A binder that recognizes the side of a pair of helices must cover nonpolar side chains while satisfying the polar and charged groups next to them. The site considered here, on a coiled coil domain-containing protein from a Verrucomicrobiales bacterium, sets a hydrophobic patch beside a helical face that runs from acidic to basic.

The target sequence is MEKDKAVAQLHKKIDKASRKIDELRLQTHLAKADAKTAFDKRVKTLEEQRNKLRNDIHHFQRNTSDAWEDLAEGCNSSWKELRTSLRNALNEYRSE

The starting binder is a nanobody with the sequence QVQLQESGGGLVQAGGSLRLSCAASGRTDSIDIMGWFRQAPGKEREFVAAIYWNIGITKYVDSVKGRFTISRDNSKNTVYLEMNSLKPEDTAVYYCGAKGPGGGRRASSPGGYYWGQGTQVTVSS

All structures and outcomes here are predictions, untested by experiment. Residues are numbered sequentially along each chain, not by an antibody scheme. At the outset, the binder's CDR2 loop covers the hydrophobic patch and target Asn76, CDR1 reaches target Lys80, and CDR3 gathers around target Glu69.

The binder is altered by I33R and S108N, and its predicted grip is greatly loosened. Binder Ile33 only grazes target Glu73, whereas Ser108 hydrogen-bonds to target Glu69 through both backbone and side chain. The variant cannot be placed reliably on the target, and either change could be responsible.

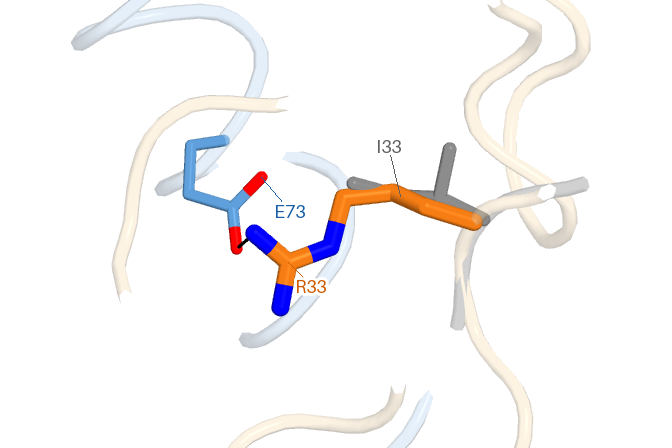
The I33R change near target Glu73, with the old side chain gray, the new one orange and the target's residues blue. The close-ups each come from a single predicted structure, whose polar contacts are dashed; the text counts only contacts that most of the models share.

The I55Y variant is set against the parent sequence, and its computed binding is far inferior. Binder Ile55 sits among target Leu10, Cys75, Asn76 and Trp79. No dependable complex emerges with tyrosine, whose ring is probably too large for this recess.

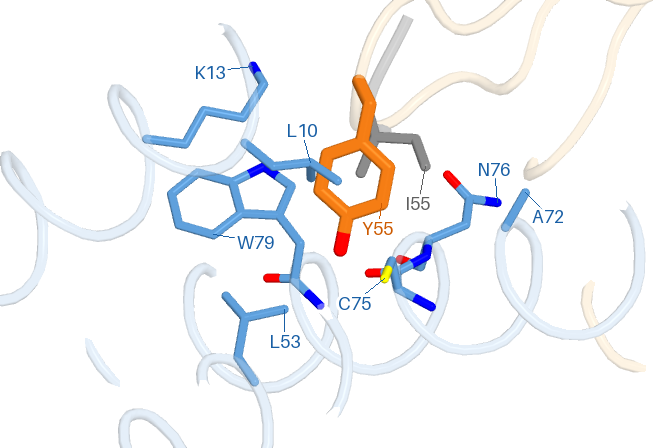
I55Y laid onto the parent's pose, among target residues including Leu10, Cys75, Asn76 and Trp79.

Were the binder to take on Y52I and I57S, the expected result would be a large loss of binding. Binder Tyr52 lies across target Glu69, Ala72, Glu73 and Asn76, while Ile57 meets target Ala6, Phe60 and Trp68. Both replacements offer less surface to bury, which may explain why the variant finds no convincing fit.

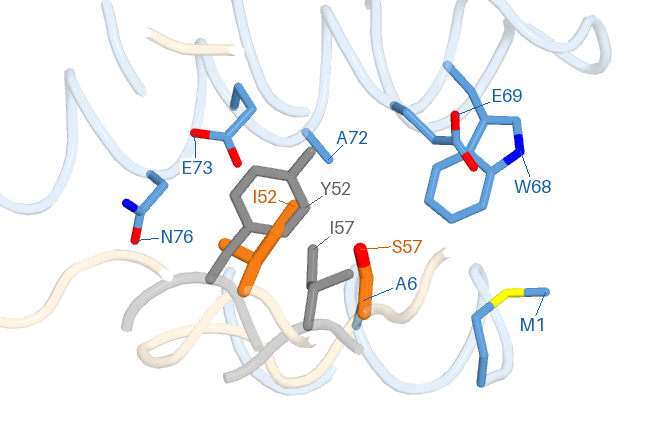
Y52I and I57S, with target residues including Ala6, Trp68, Glu69 and Asn76.

With I33F and S108P in place, predicted binding is much weaker than for the parent sequence, and the binding geometry is uncertain. Proline has neither the backbone NH nor the hydroxyl that binder Ser108 offers target Glu69. That is a plausible cause, although the larger side chain at position 33 may also matter.

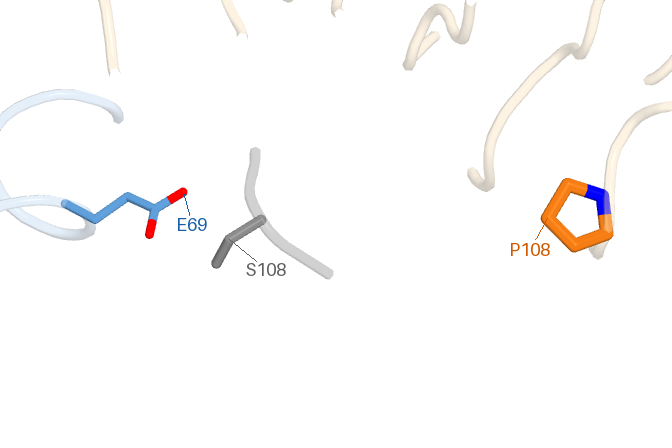
S108P laid onto the parent's pose, beside target Glu69.

The binder is altered by I55V, and its modelled grip is thereby tightened. Valine gives up target Cys75 but stays against Leu10, Asn76 and Trp79. Binder Ile57 trades target Ala6 for Ala72, and target Glu69 gains a salt bridge to binder Lys59 while losing its hydrogen bond to binder Tyr52. The smaller residue may let the loop settle differently. This variant becomes the parent sequence.

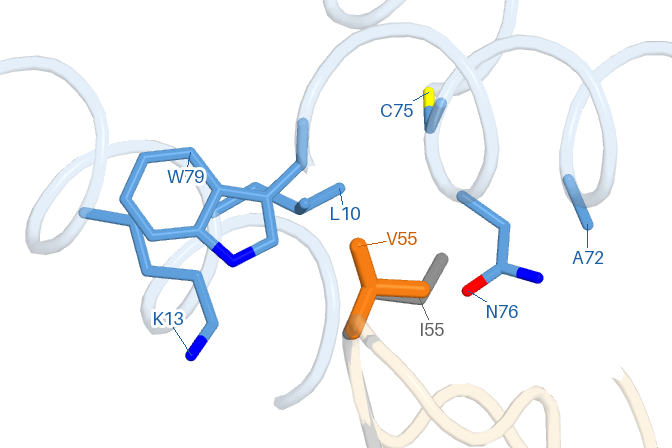
I55V among target residues including Leu10, Cys75, Asn76 and Trp79.

Set against the new parent, the Y52W variant is about equal in predicted binding. The indole keeps tyrosine's contacts, extends over target Trp68 and Glu69, and hydrogen-bonds to Glu73. Binder Thr58 meanwhile loses its hold on target Met1, perhaps offsetting these gains. Tyrosine stays in the parent.

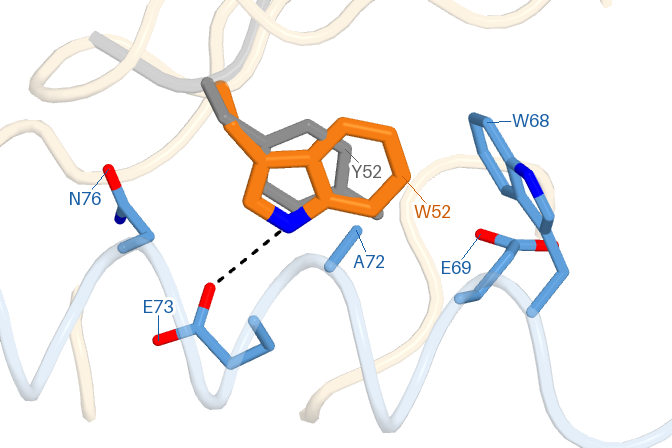
Y52W against target Trp68, Glu69, Ala72, Glu73 and Asn76.

Were the binder to take on W53S, the predicted result would be a loss of binding. Either residue merely brushes target Asn76, yet with serine, binder Asn54 loses a hydrogen bond to Asn76, Thr58 its packing against target Met1, and Lys59 its salt bridge to target Glu69. Trp53 may therefore support the shape of CDR2.

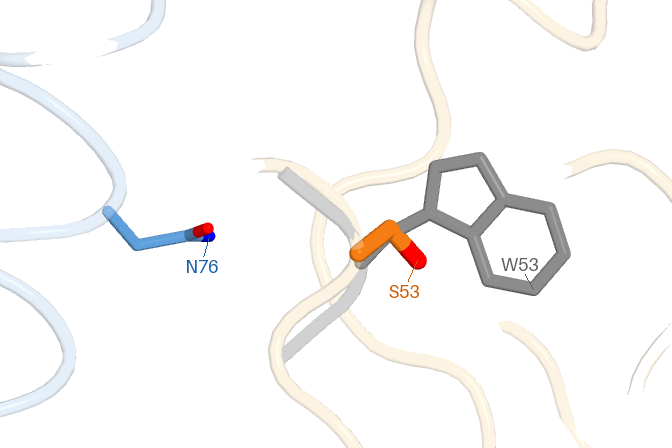
W53S beside target Asn76.

With D32S, Y52W and R106S in place, computed binding is stronger than for the parent sequence. Binder Ser32 forfeits a salt bridge to target Lys80 but removes a negative charge near target Glu73. Trp52 again broadens the packing, and Ser106 gives up arginine's salt bridge to target Asp70. Binder Arg105 now rests against Asp70, and the backbone of binder Asp29 bonds to Lys80. Relief of repulsion is a reasonable explanation, but no single change can be credited. All three are carried forward.

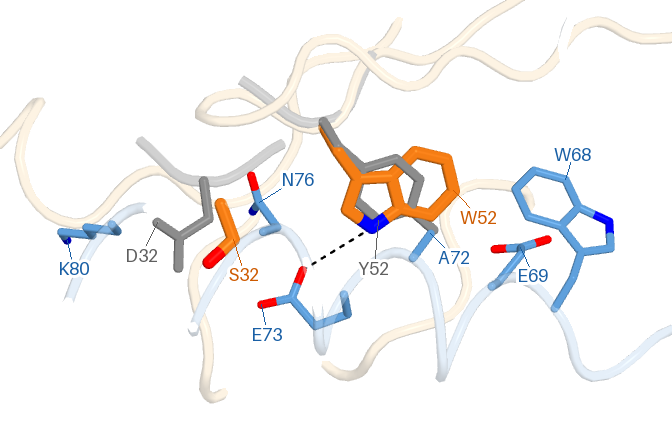
Y52W and D32S, with target residues including Trp68, Glu73, Asn76 and Lys80.

The binder is altered by I57V, and its predicted hold is sharply weakened. In the parent, Ile57 touches target Phe60 and Ala72; with valine, no reliable arrangement is found. The shorter side chain may fail to reach across the hydrophobic patch.

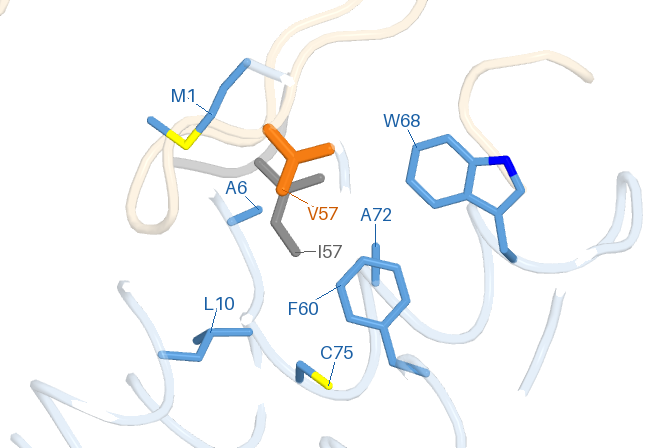
I57V among target residues including Ala6, Leu10, Phe60 and Ala72.

The variant with S32T, N54G and R105K is set against the parent sequence and is computed to bind far less well. Thr32 preserves the backbone bond to target Asn76. Gly54 also keeps a backbone bond there, but loses asparagine's other hydrogen bonds to target Asn76, Trp79 and Arg83, along with its packing. Lys105 stays on target Glu73 but lets go of Asp70. The losses are broadest at position 54, though its effect is not isolated.

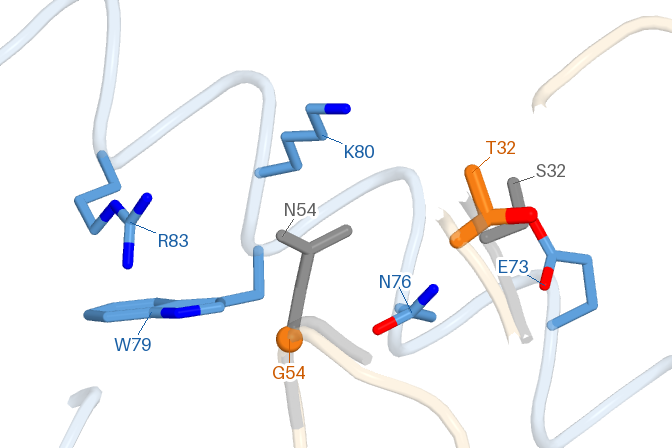
N54G and S32T, with target Glu73, Asn76, Trp79, Lys80 and Arg83.

Were the binder to take on G111D, a large loss of binding would be expected. Neither residue at this CDR3 position makes lasting contact with the target. Binder Arg105 loses target Asp70, while CDR2 gains contacts with target Trp68 and Glu2, so the contacts do not readily explain the size of the loss. The loop may need glycine's flexibility.

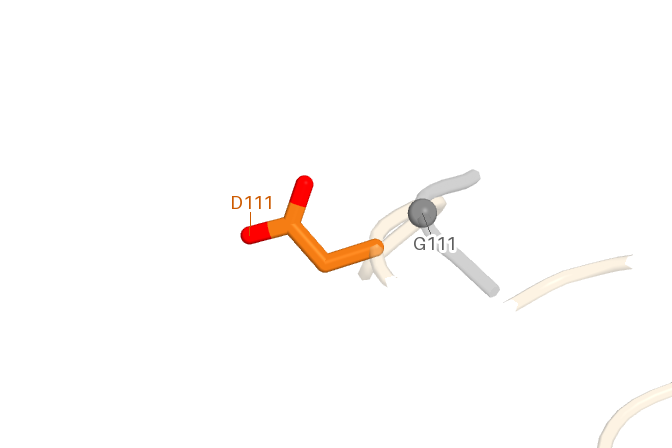
G111D, with no target residue close enough to be drawn.

With N54R, V55L and S106D in place, predicted binding is far weaker than for the parent, and no trustworthy complex results. In the parent's geometry, binder Arg54 would lie near target Lys80 and Arg83, and binder Asp106 near target Glu69, both pairings of like charge. Leucine might also fit poorly between target Leu10 and Trp79. These possibilities cannot be separated.

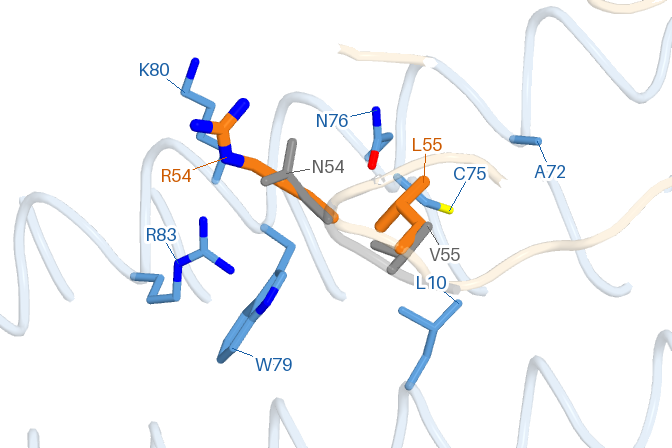
V55L and N54R laid onto the parent's pose, with target residues including Leu10, Trp79, Lys80 and Arg83.

The binder is altered by N54Y and I57L, and its modelled grip is loosened. Tyr54 lies against target Asn76, Lys80 and Arg83 but retains only the backbone bond to Asn76 from asparagine's hydrogen-bond network. Leu57 adds contact with target Ala6, while binder Arg105 loses its bond to the backbone of target Asp70. The extra packing apparently fails to repay the lost polar interactions.

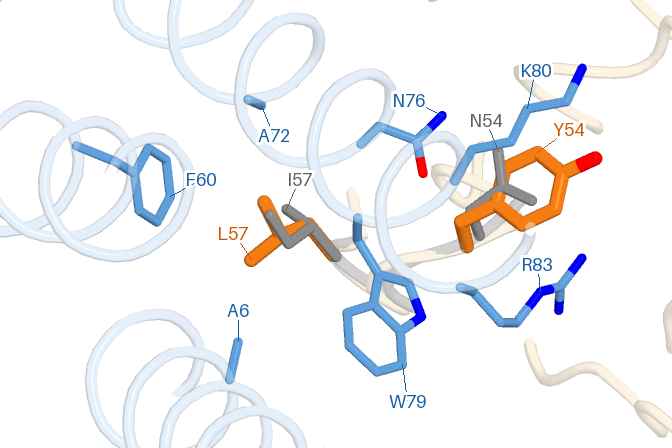
N54Y and I57L, with target residues including Ala6, Phe60, Asn76 and Arg83.

The variant with V55I and I57W is set against the parent sequence, and its predicted binding is superior. Ile55 regains target Cys75. Trp57 keeps target Phe60 and Ala72, spreads onto Met1, Ala6, Leu10 and Cys75, and hydrogen-bonds to the backbone of Ala6. Binder Ser32 gains a bond to target Asn76, while Arg105 loses one to target Asp70. An indole, broad and nonpolar but with an NH donor, seems suited to this patch, though it is not tested alone. Both changes are carried forward.

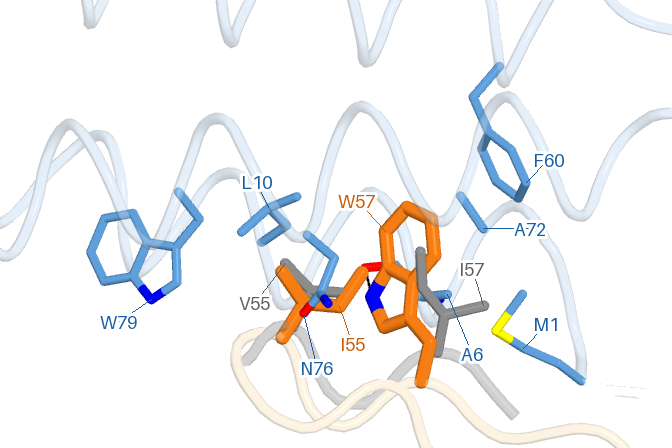
I57W and V55I among target residues including Ala6, Leu10, Phe60 and Trp79.

Were the binder to take on S108R, the computed result would be a large loss of binding. Arginine forms a salt bridge with target Glu69, but serine's hydrogen bonds disappear, as does the salt bridge from binder Lys59. This carboxylate seems better served by closely placed donors than by another positive charge.

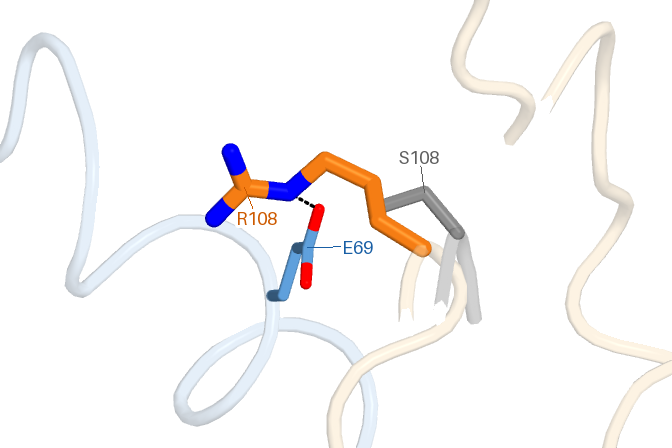
S108R beside target Glu69.

With N54S in place, predicted binding is much weaker than for the parent sequence. Serine preserves the backbone bonds to target Asn76 and Trp79 and still touches Lys80, but loses the hydrogen bond to Arg83 and the packing against Asn76. This single change suggests that the reach of the amide side chain matters.

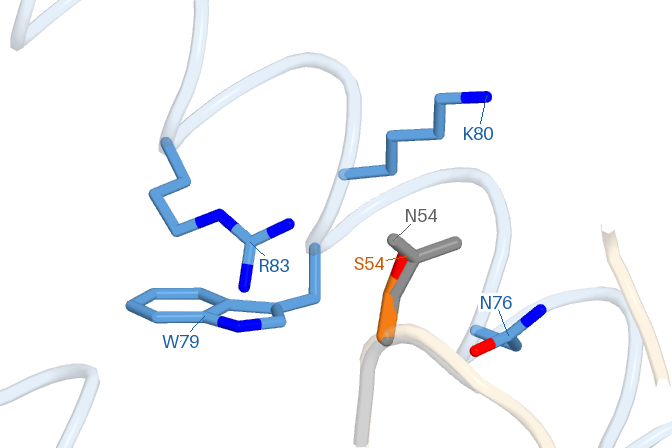
N54S with target Asn76, Trp79, Lys80 and Arg83.

The binder is altered by D29N and S108R, and its expected grip is greatly loosened. Asn29 keeps the backbone bond to target Lys80, while Arg108 again replaces serine's hydrogen bonds to target Glu69 with a salt bridge. Since S108R alone fares similarly, it probably accounts for the loss.

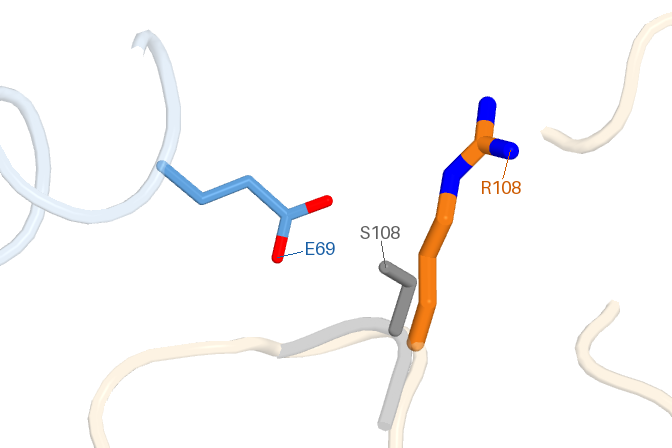
S108R in this variant, beside target Glu69.

The best design overall is the variant produced by V55I and I57W. It differs from the start by D32S, Y52W, I57W and R106S, and is predicted to bind far better, with a confidently modelled interface.

Its sequence is QVQLQESGGGLVQAGGSLRLSCAASGRTDSISIMGWFRQAPGKEREFVAAIWWNIGWTKYVDSVKGRFTISRDNSKNTVYLEMNSLKPEDTAVYYCGAKGPGGGRSASSPGGYYWGQGTQVTVSS

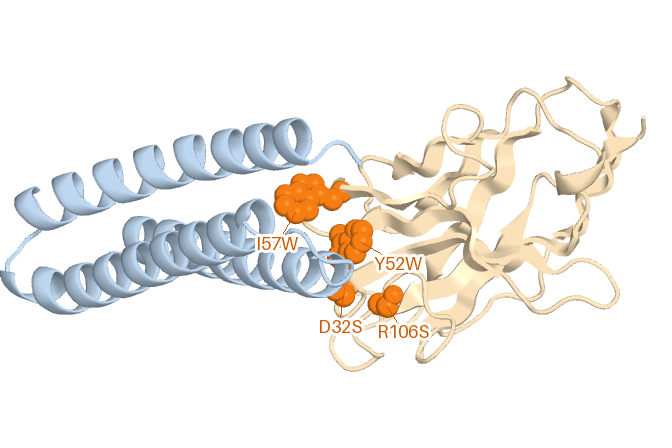
The whole final complex, with the target pale blue, the binder pale orange and the side chains that differ from the start as orange spheres.

Against this target, the predictions favor an interface built mainly on CDR2. Binder position 57 does best with tryptophan spanning target Ala6, Leu10 and Phe60, alongside a compact, branched isoleucine or valine at 55. An aromatic residue at 52 covers the helix around target Ala72, and asparagine at 54 links target Asn76, Trp79 and Arg83. Target Glu69 is best met by binder Ser108, the neighboring CDR3 backbone and Lys59. Small neutral residues at binder positions 32 and 106 are favored as part of a combined change.

The predictions disfavor a shorter side chain at 57, a bulky ring at 55, replacement of Asn54 or Ser108, and probably like charges facing either end of the target helix. They also favor keeping binder Trp53 and Gly111, which make little or no contact themselves but may hold their loops in shape.